Interviewer: The target is a bacterial monooxygenase: MSLHVVAELRAASGQEDRLRTTLEALIEPSLAEEGAISYQPFVDPNDPRHWVMVEEWTDNDALEAHFRTPHFQHAAKVLEDVLAEPLVVRRLTPA

The starting nanobody is: EVQLVESGGGLVQTGDSLRLSCAASGSSGFIILMAWFRQAPGKQRELVARVWSDGDINYADFAKVRFTISRDTAKQTVYLQMSSLRPEDTAVYYCAVWDGYDYYWGQGTQVTVSS

Here is the predicted structure of the unmutated complex.
């Protein structure tokens, strides 16, 4: 069964553009991964600091492989500098 | 659920060395980041050092010269070698790990450096 992922991100004050750029740079490389079904950032229209990644992967092994990619590792390191609070990631399965 | 067990804290004198260790168990997956934080009385918790799964390391400015973080991937254990300890290093030291989904925190180990 496919794995659904919701990741919540909140930029520190003044880091909104860096967060946006980092997340946008992840889209194409992540979609090129074998097990990627969808990978899309959303921004809160009322709060440009608040972003949500909505993702779908073929299985948990595909998501684990994603965590090992150079593009994810680079993004994660940048995110540690730009996020106001720890990244929140939820794995979800269809009800 | 990841469980973290810190050890190695204690009371030492200015100039001493101390090695902290933290073993992660109960892992449900890949651990992306292992880190040490500290919290002195009346202060906010602050990063000391972190090590990424690809081996990349970051230190807080106060730790760059005197502290060394290392990771034993086979044991899922992170170490903090602290040298030339000073009274201002007195704090509770916390192990933290990130598995891509959640951050997990240990209970902390007290380090006290006397003058």
């Amino acid at each position: 069964m496919s794995l659904h992922v919701v990741a919540e991100l909140r930029a520190a004050s003044g880091q909104e553009d860096r967060l946006r750029t980092t997340l946008e740079a992840l889209i194409e490389p992540s979609l090129a991964e074998e097990g990627a079904i969808s990978y899309q950032p959303f921004v809160d229209p009322n709060d440009p600091r608040h972003w949500v990644m909505v993702e779908e992967w073929t299985d948990n092994d595909a998501l684990e492989a994603h965590f090992r990619t150079p593009h994810f590792q680079h993004a994660a390191k940048v995110l540690e500098d730009v996020l106001a609070e720890p990244l929140v990631v939820r794995r979800l399965t269809p009800a | 659920e990841v469980q973290l067990v810190e050890s190695g804290g204690g009371l030492v004198q200015t100039g001493d060395s101390l090695r902290l260790s933290c073993a992660a168990s109960g892992s449900s997956g890949f651990i992306i980041l292992m880190a040490w934080f500290r919290q002195a009385p009346g202060k906010q918790r602050e990063l000391v050092a972190r090590v990424w799964s690809d081996g990349d390391i970051n230190y807080a400015d106060f730790a760059k010269v005197r502290f060394t973080i290392s990771r034993d991937t086979a044991k899922q254990t992170v170490y903090l070698q602290m040298s030339s300890l000073r009274p201002e290093d007195t704090a509770v030291y916390y192990c933290a790990v990130w598995d891509g989904y959640d951050y997990y925190w240990g209970q902390g180990t007290q380090v006290t450096v006397s003058s």

Where do they meet?

Designer: Numbering each chain sequentially, the binder's CDR1 lies against target F67, R68 and F72. CDR2 faces a helical stretch bearing Q73, K77 and E80, while CDR3 reaches from L63 across to P86, V89 and R91. All structures and outcomes here, however plausible, are computed rather than measured.

Interviewer: Does D to E at position 56, in the binder's CDR2, leave binding unchanged?

Designer: Yes, the prediction is about the same. Either acid rests against target K77 and forms a salt bridge with it, so the extra length seems tolerated. We keep the starting design.

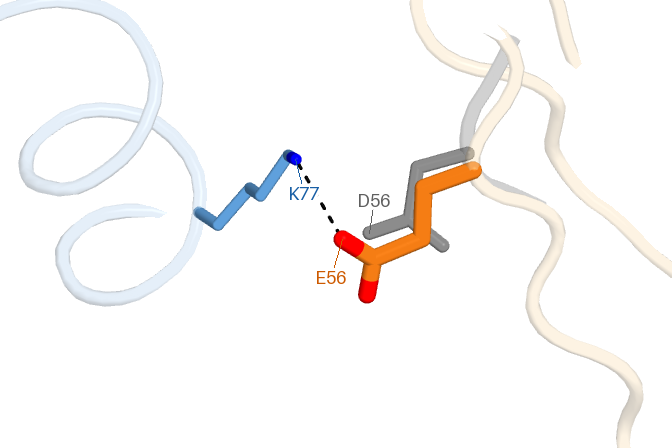
D to E at position 56 near target K77, with the old side chain gray, the new orange and target residues blue. Each close-up shows one of several predicted models, with close polar atoms joined by dashes; some don't hold up in repeat predictions, and the text doesn't count them.

Interviewer: How would you classify Y to H at position 101, in CDR3?

Designer: Detrimental, as modelled. Tyrosine hydrogen-bonds to target N60 and E64 and lies against L63, F67, V89 and R91. The smaller histidine retains only V89 and R91, apparently unable to span the site.

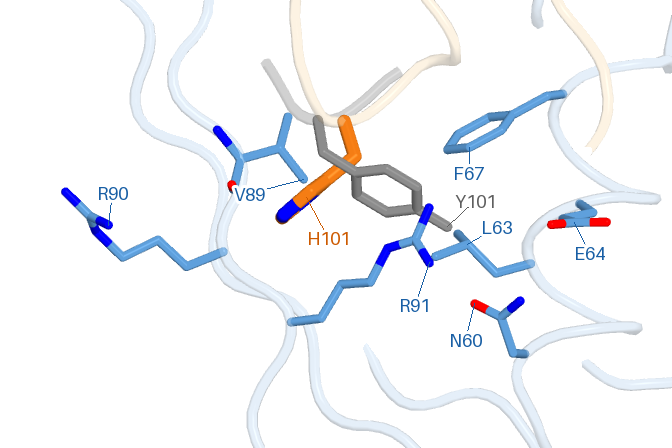
Y to H at position 101, with target N60, L63, E64, F67, V89 and R91.

Interviewer: Is binding worse or better with D to E at position 54, in CDR2?

Designer: Predicted to be worse. Both acids form a salt bridge with target K77, so the contacts don't explain the loss.

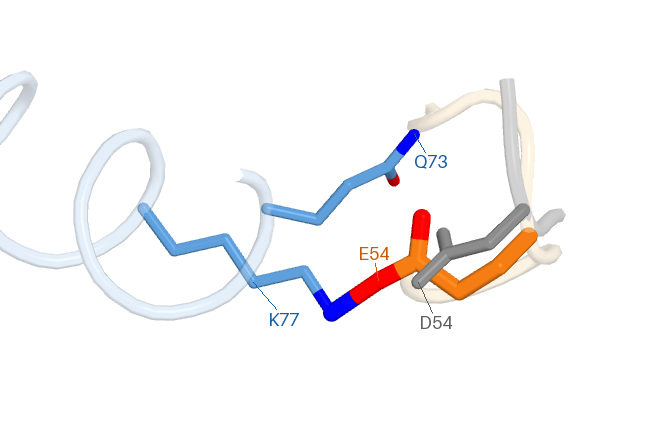
D to E at position 54, beside target Q73 and K77.

Interviewer: What happens to affinity with Y to R at position 103, in CDR3?

Designer: Predicted affinity rises. Tyrosine hydrogen-bonds to target E80 and touches P86. Arginine instead forms a salt bridge with E80, probably a better match for that negative charge. This candidate becomes the best design so far.

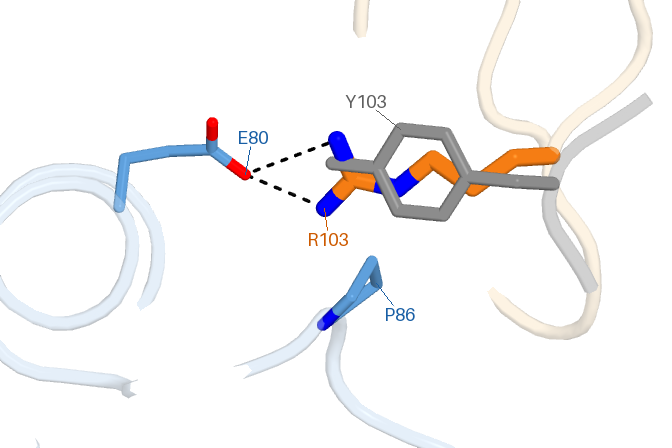
Y to R at position 103, beside target E80 and P86.

Interviewer: With R103 in place, does Y to H at position 101 leave binding unchanged?

Designer: No, predicted binding drops again. Histidine gains target V89 and a hydrogen bond to R91, but loses L63 and the hydrogen bond to N60, evidently a poor trade.

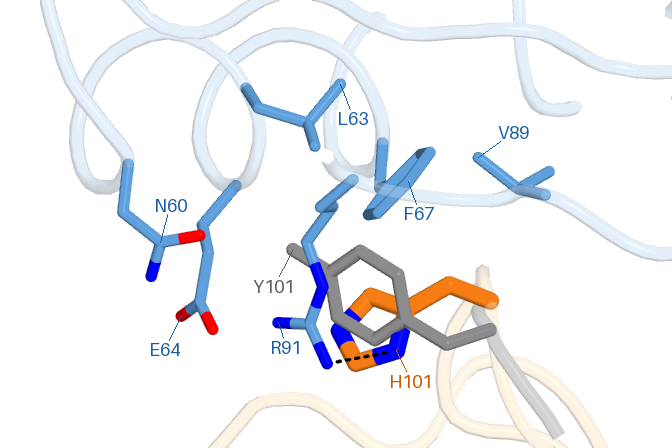
Y to H at position 101, among target N60, L63, F67, V89 and R91.

Interviewer: Is R to N at position 103 enhancing, neutral or detrimental?

Designer: Detrimental in the prediction. Short, uncharged asparagine loses the salt bridge to target E80 and only grazes P86.

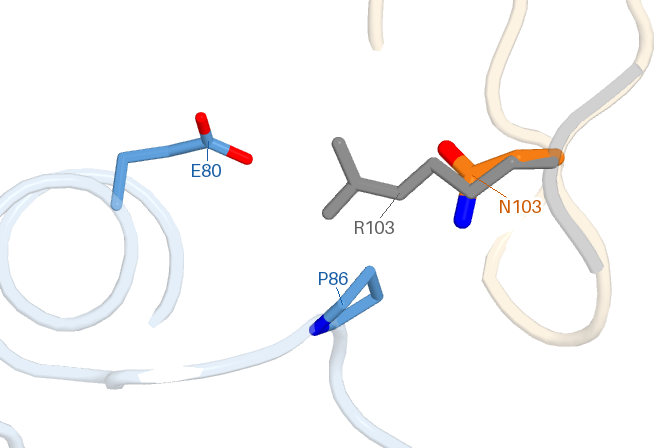
R to N at position 103, with target E80 and P86.

Interviewer: And R to K at position 103, worse or better?

Designer: Worse, the model suggests. Lysine keeps the positive charge, yet the bridge to target E80 gives way to no lasting contact at all. Arginine's reach and broad hydrogen-bonding tip may matter too.

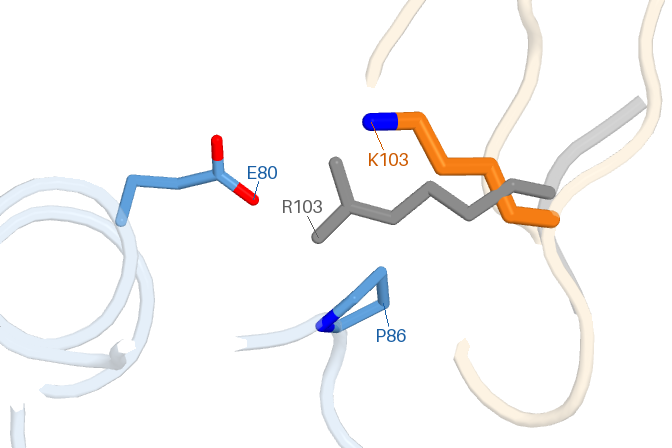
R to K at position 103, near target E80 and P86.

Interviewer: What does R to E at position 50, in CDR2, do to affinity?

Designer: Computed affinity falls sharply. Arginine lies against target E80 and pairs with its charge. With glutamate, the binder has no reliable modelled placement, plausibly because two acids repel.

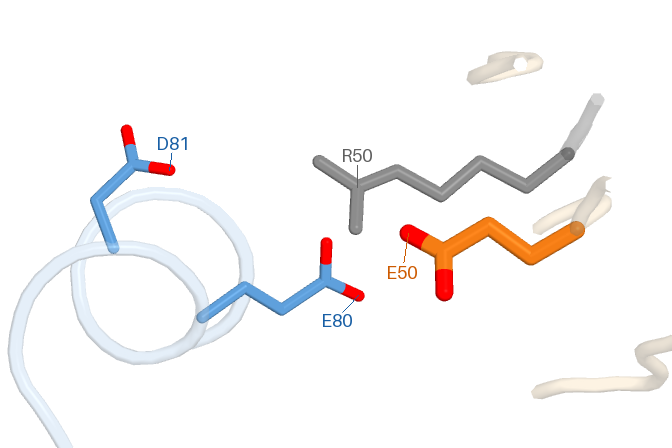
R to E at position 50, with target E80 and D81.

Interviewer: Does Y to E at position 101 leave binding unchanged?

Designer: Yes, roughly, as predicted. Like histidine, glutamate loses target N60 and L63 while touching F67, V89 and R91. But it forms a salt bridge with R91, which may make up the difference. Tyrosine stays.

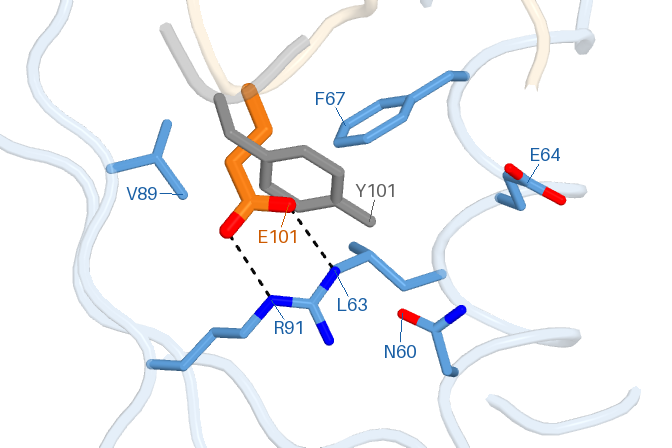
Y to E at position 101, among target N60, L63, F67, V89 and R91.

Interviewer: How do you classify D to N at position 56?

Designer: Predicted to be detrimental. Asparagine still rests against target K77 but cannot form the salt bridge. Since glutamate is tolerated here, charge seems more important than length.

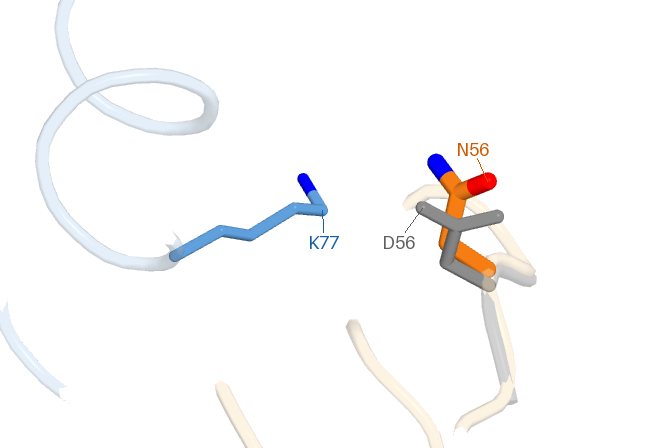
D to N at position 56, beside target K77.

Interviewer: Does binding get worse or better with I to Y at position 32, in CDR1?

Designer: Most likely neither, by the prediction. Both residues contact target F67. Elsewhere, binder W98 and Y101 gain backbone hydrogen bonds to target L87 and V89, while binder F30 loses its packing and R50 its salt bridge. These shifts may cancel, and isoleucine stays.

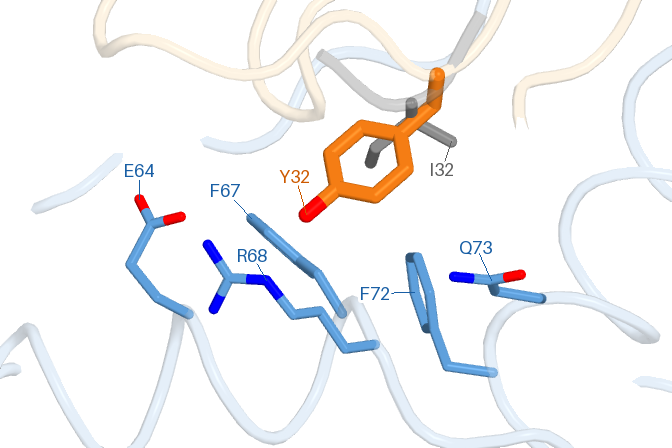
I to Y at position 32, with target F67, R68, F72 and Q73.

Interviewer: What happens to affinity with L to F at position 33, also in CDR1?

Designer: It is predicted to rise. Either residue only brushes target E80, so direct contacts don't explain it. Target F72 gains contact with binder I32 and loses it with W98, hinting at an indirect effect on the loops. This is now the best design so far, carrying F33 and R103.

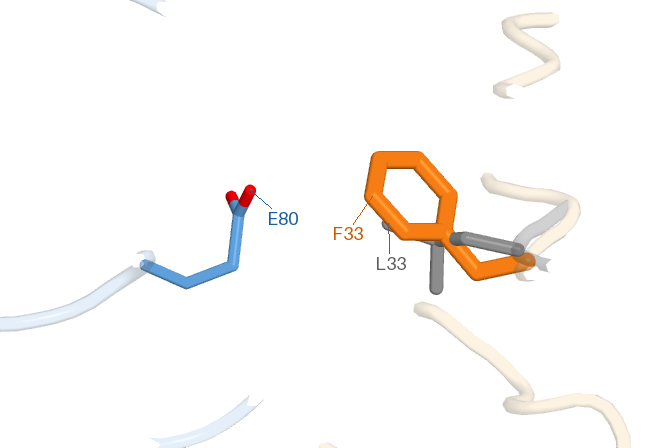
L to F at position 33, near target E80.

Interviewer: Does D to E at position 99, in CDR3, leave binding unchanged?

Designer: No, modelled binding goes down. Aspartate grazes target F67, and glutamate makes no consistent contact. Binder I32, D56 and W98 each lose some packing, although F30 and Y101 gain contacts, so the change may unsettle the wider fit.

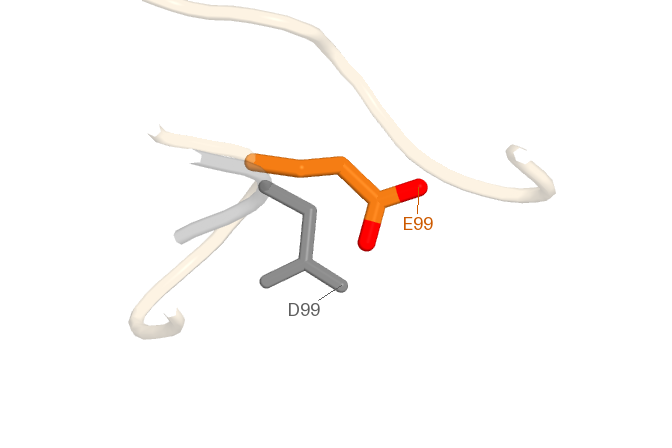
D to E at position 99, with no target residue near enough to draw.

Interviewer: Where would you class R to Y at position 103, restoring the original residue?

Designer: As detrimental, going by the prediction. In this background arginine both bridges to target E80 and rests on P86, whereas tyrosine scarcely reaches E80.

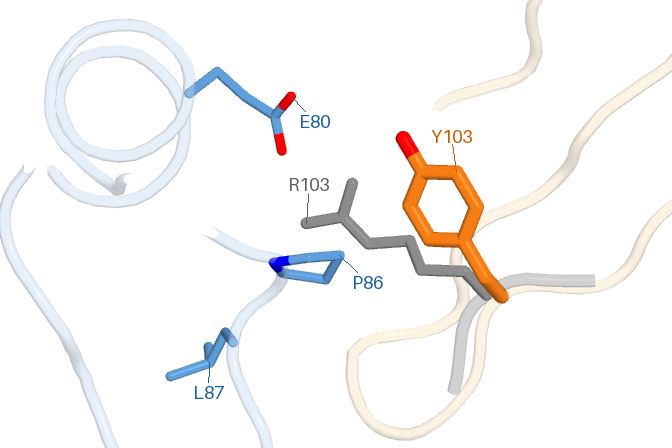
R to Y at position 103, with target E80, P86 and L87.

Interviewer: Is S to A at position 53, in CDR2, worse or better for binding?

Designer: Neither, most likely, as modelled. Alanine lacks the hydroxyl that hydrogen-bonds to target Q73 and makes only glancing contact, so that bond appears dispensable. Serine stays.

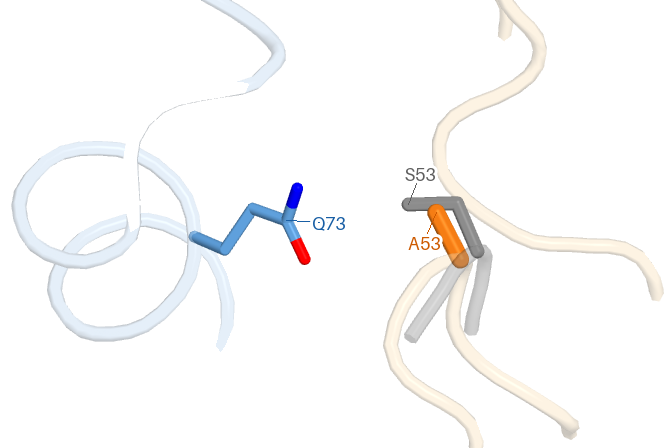
S to A at position 53, beside target Q73.

Interviewer: How does affinity respond to R to F at position 103?

Designer: Predicted affinity drops steeply. Phenylalanine keeps the contact with target P86 but has no polar group to offer E80. Packing alone seems insufficient here.

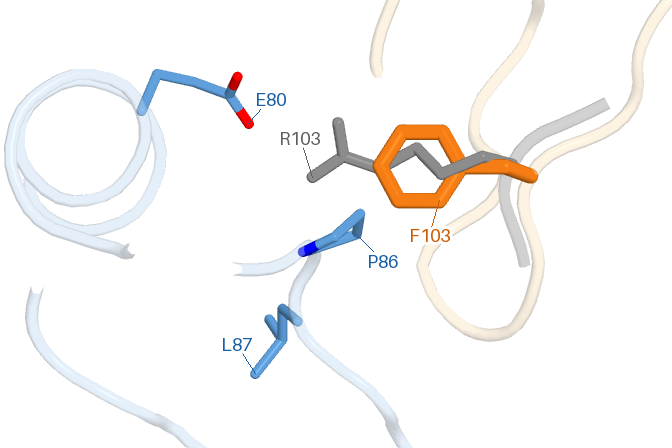
R to F at position 103, near target E80, P86 and L87.

Interviewer: Does R to Y at position 50 leave binding unchanged?

Designer: No, it is expected to weaken. Tyrosine still lies against target E80, but its hydrogen bond apparently cannot replace arginine's salt bridge.

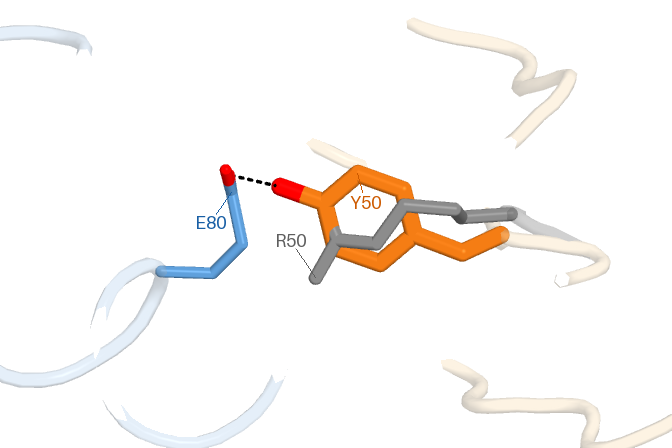
R to Y at position 50, beside target E80.

Interviewer: Is D to Y at position 54 enhancing, neutral or detrimental?

Designer: Strongly detrimental in the prediction. Tyrosine settles against target Q73 and H74, giving up the salt bridge to K77, and binder D56 loses its packing on K77 too. The new ring contacts seem little compensation.

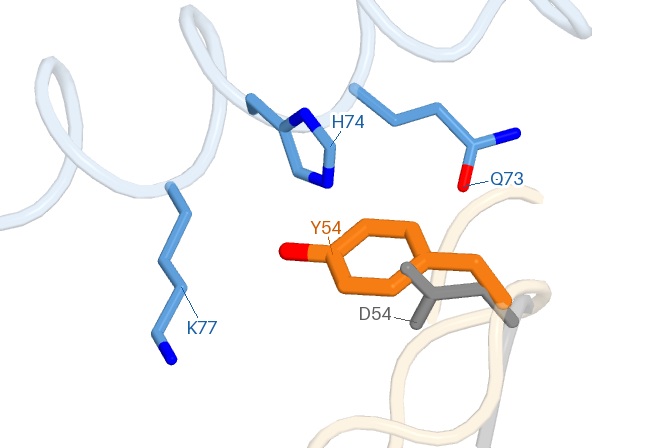
D to Y at position 54, with target Q73, H74 and K77.

Interviewer: Which design is best overall?

Designer: The one combining Y to R at position 103 with L to F at position 33. It is predicted to bind far better than the start, with a confidently modelled interface.

Its sequence is: EVQLVESGGGLVQTGDSLRLSCAASGSSGFIIFMAWFRQAPGKQRELVARVWSDGDINYADFAKVRFTISRDTAKQTVYLQMSSLRPEDTAVYYCAVWDGYDRYWGQGTQVTVSS

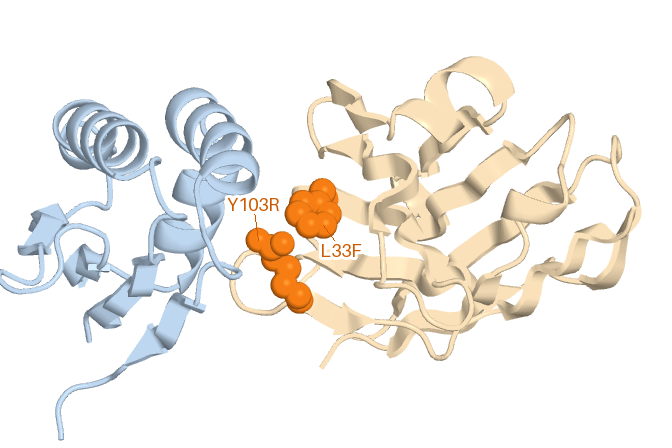
The final complex, with the target pale blue, the binder pale orange and the changed side chains as orange spheres.

Interviewer: So what does this target want from a binder?

Designer: The predictions favor matching the charges on target E80 and K77. E80 prefers arginine at binder positions 50 and 103. K77 prefers acids: aspartate specifically at 54, and aspartate or glutamate at 56.

Binder Y101 spans target L63, F67, V89 and R91, though glutamate does about as well, perhaps through its bridge to R91. Binder F30, I32, W52 and W98 supply further packing, but of these only position 32 is varied, and it tolerates tyrosine. Phenylalanine is favored at 33 despite little direct contact, and position 53 accepts alanine.

The predictions argue against histidine at 101, lengthening the aspartates at 54 or 99, removing the charge at 56, and replacing either arginine, even with lysine at 103. They most strongly disfavor glutamate at 50, phenylalanine at 103 and tyrosine at 54.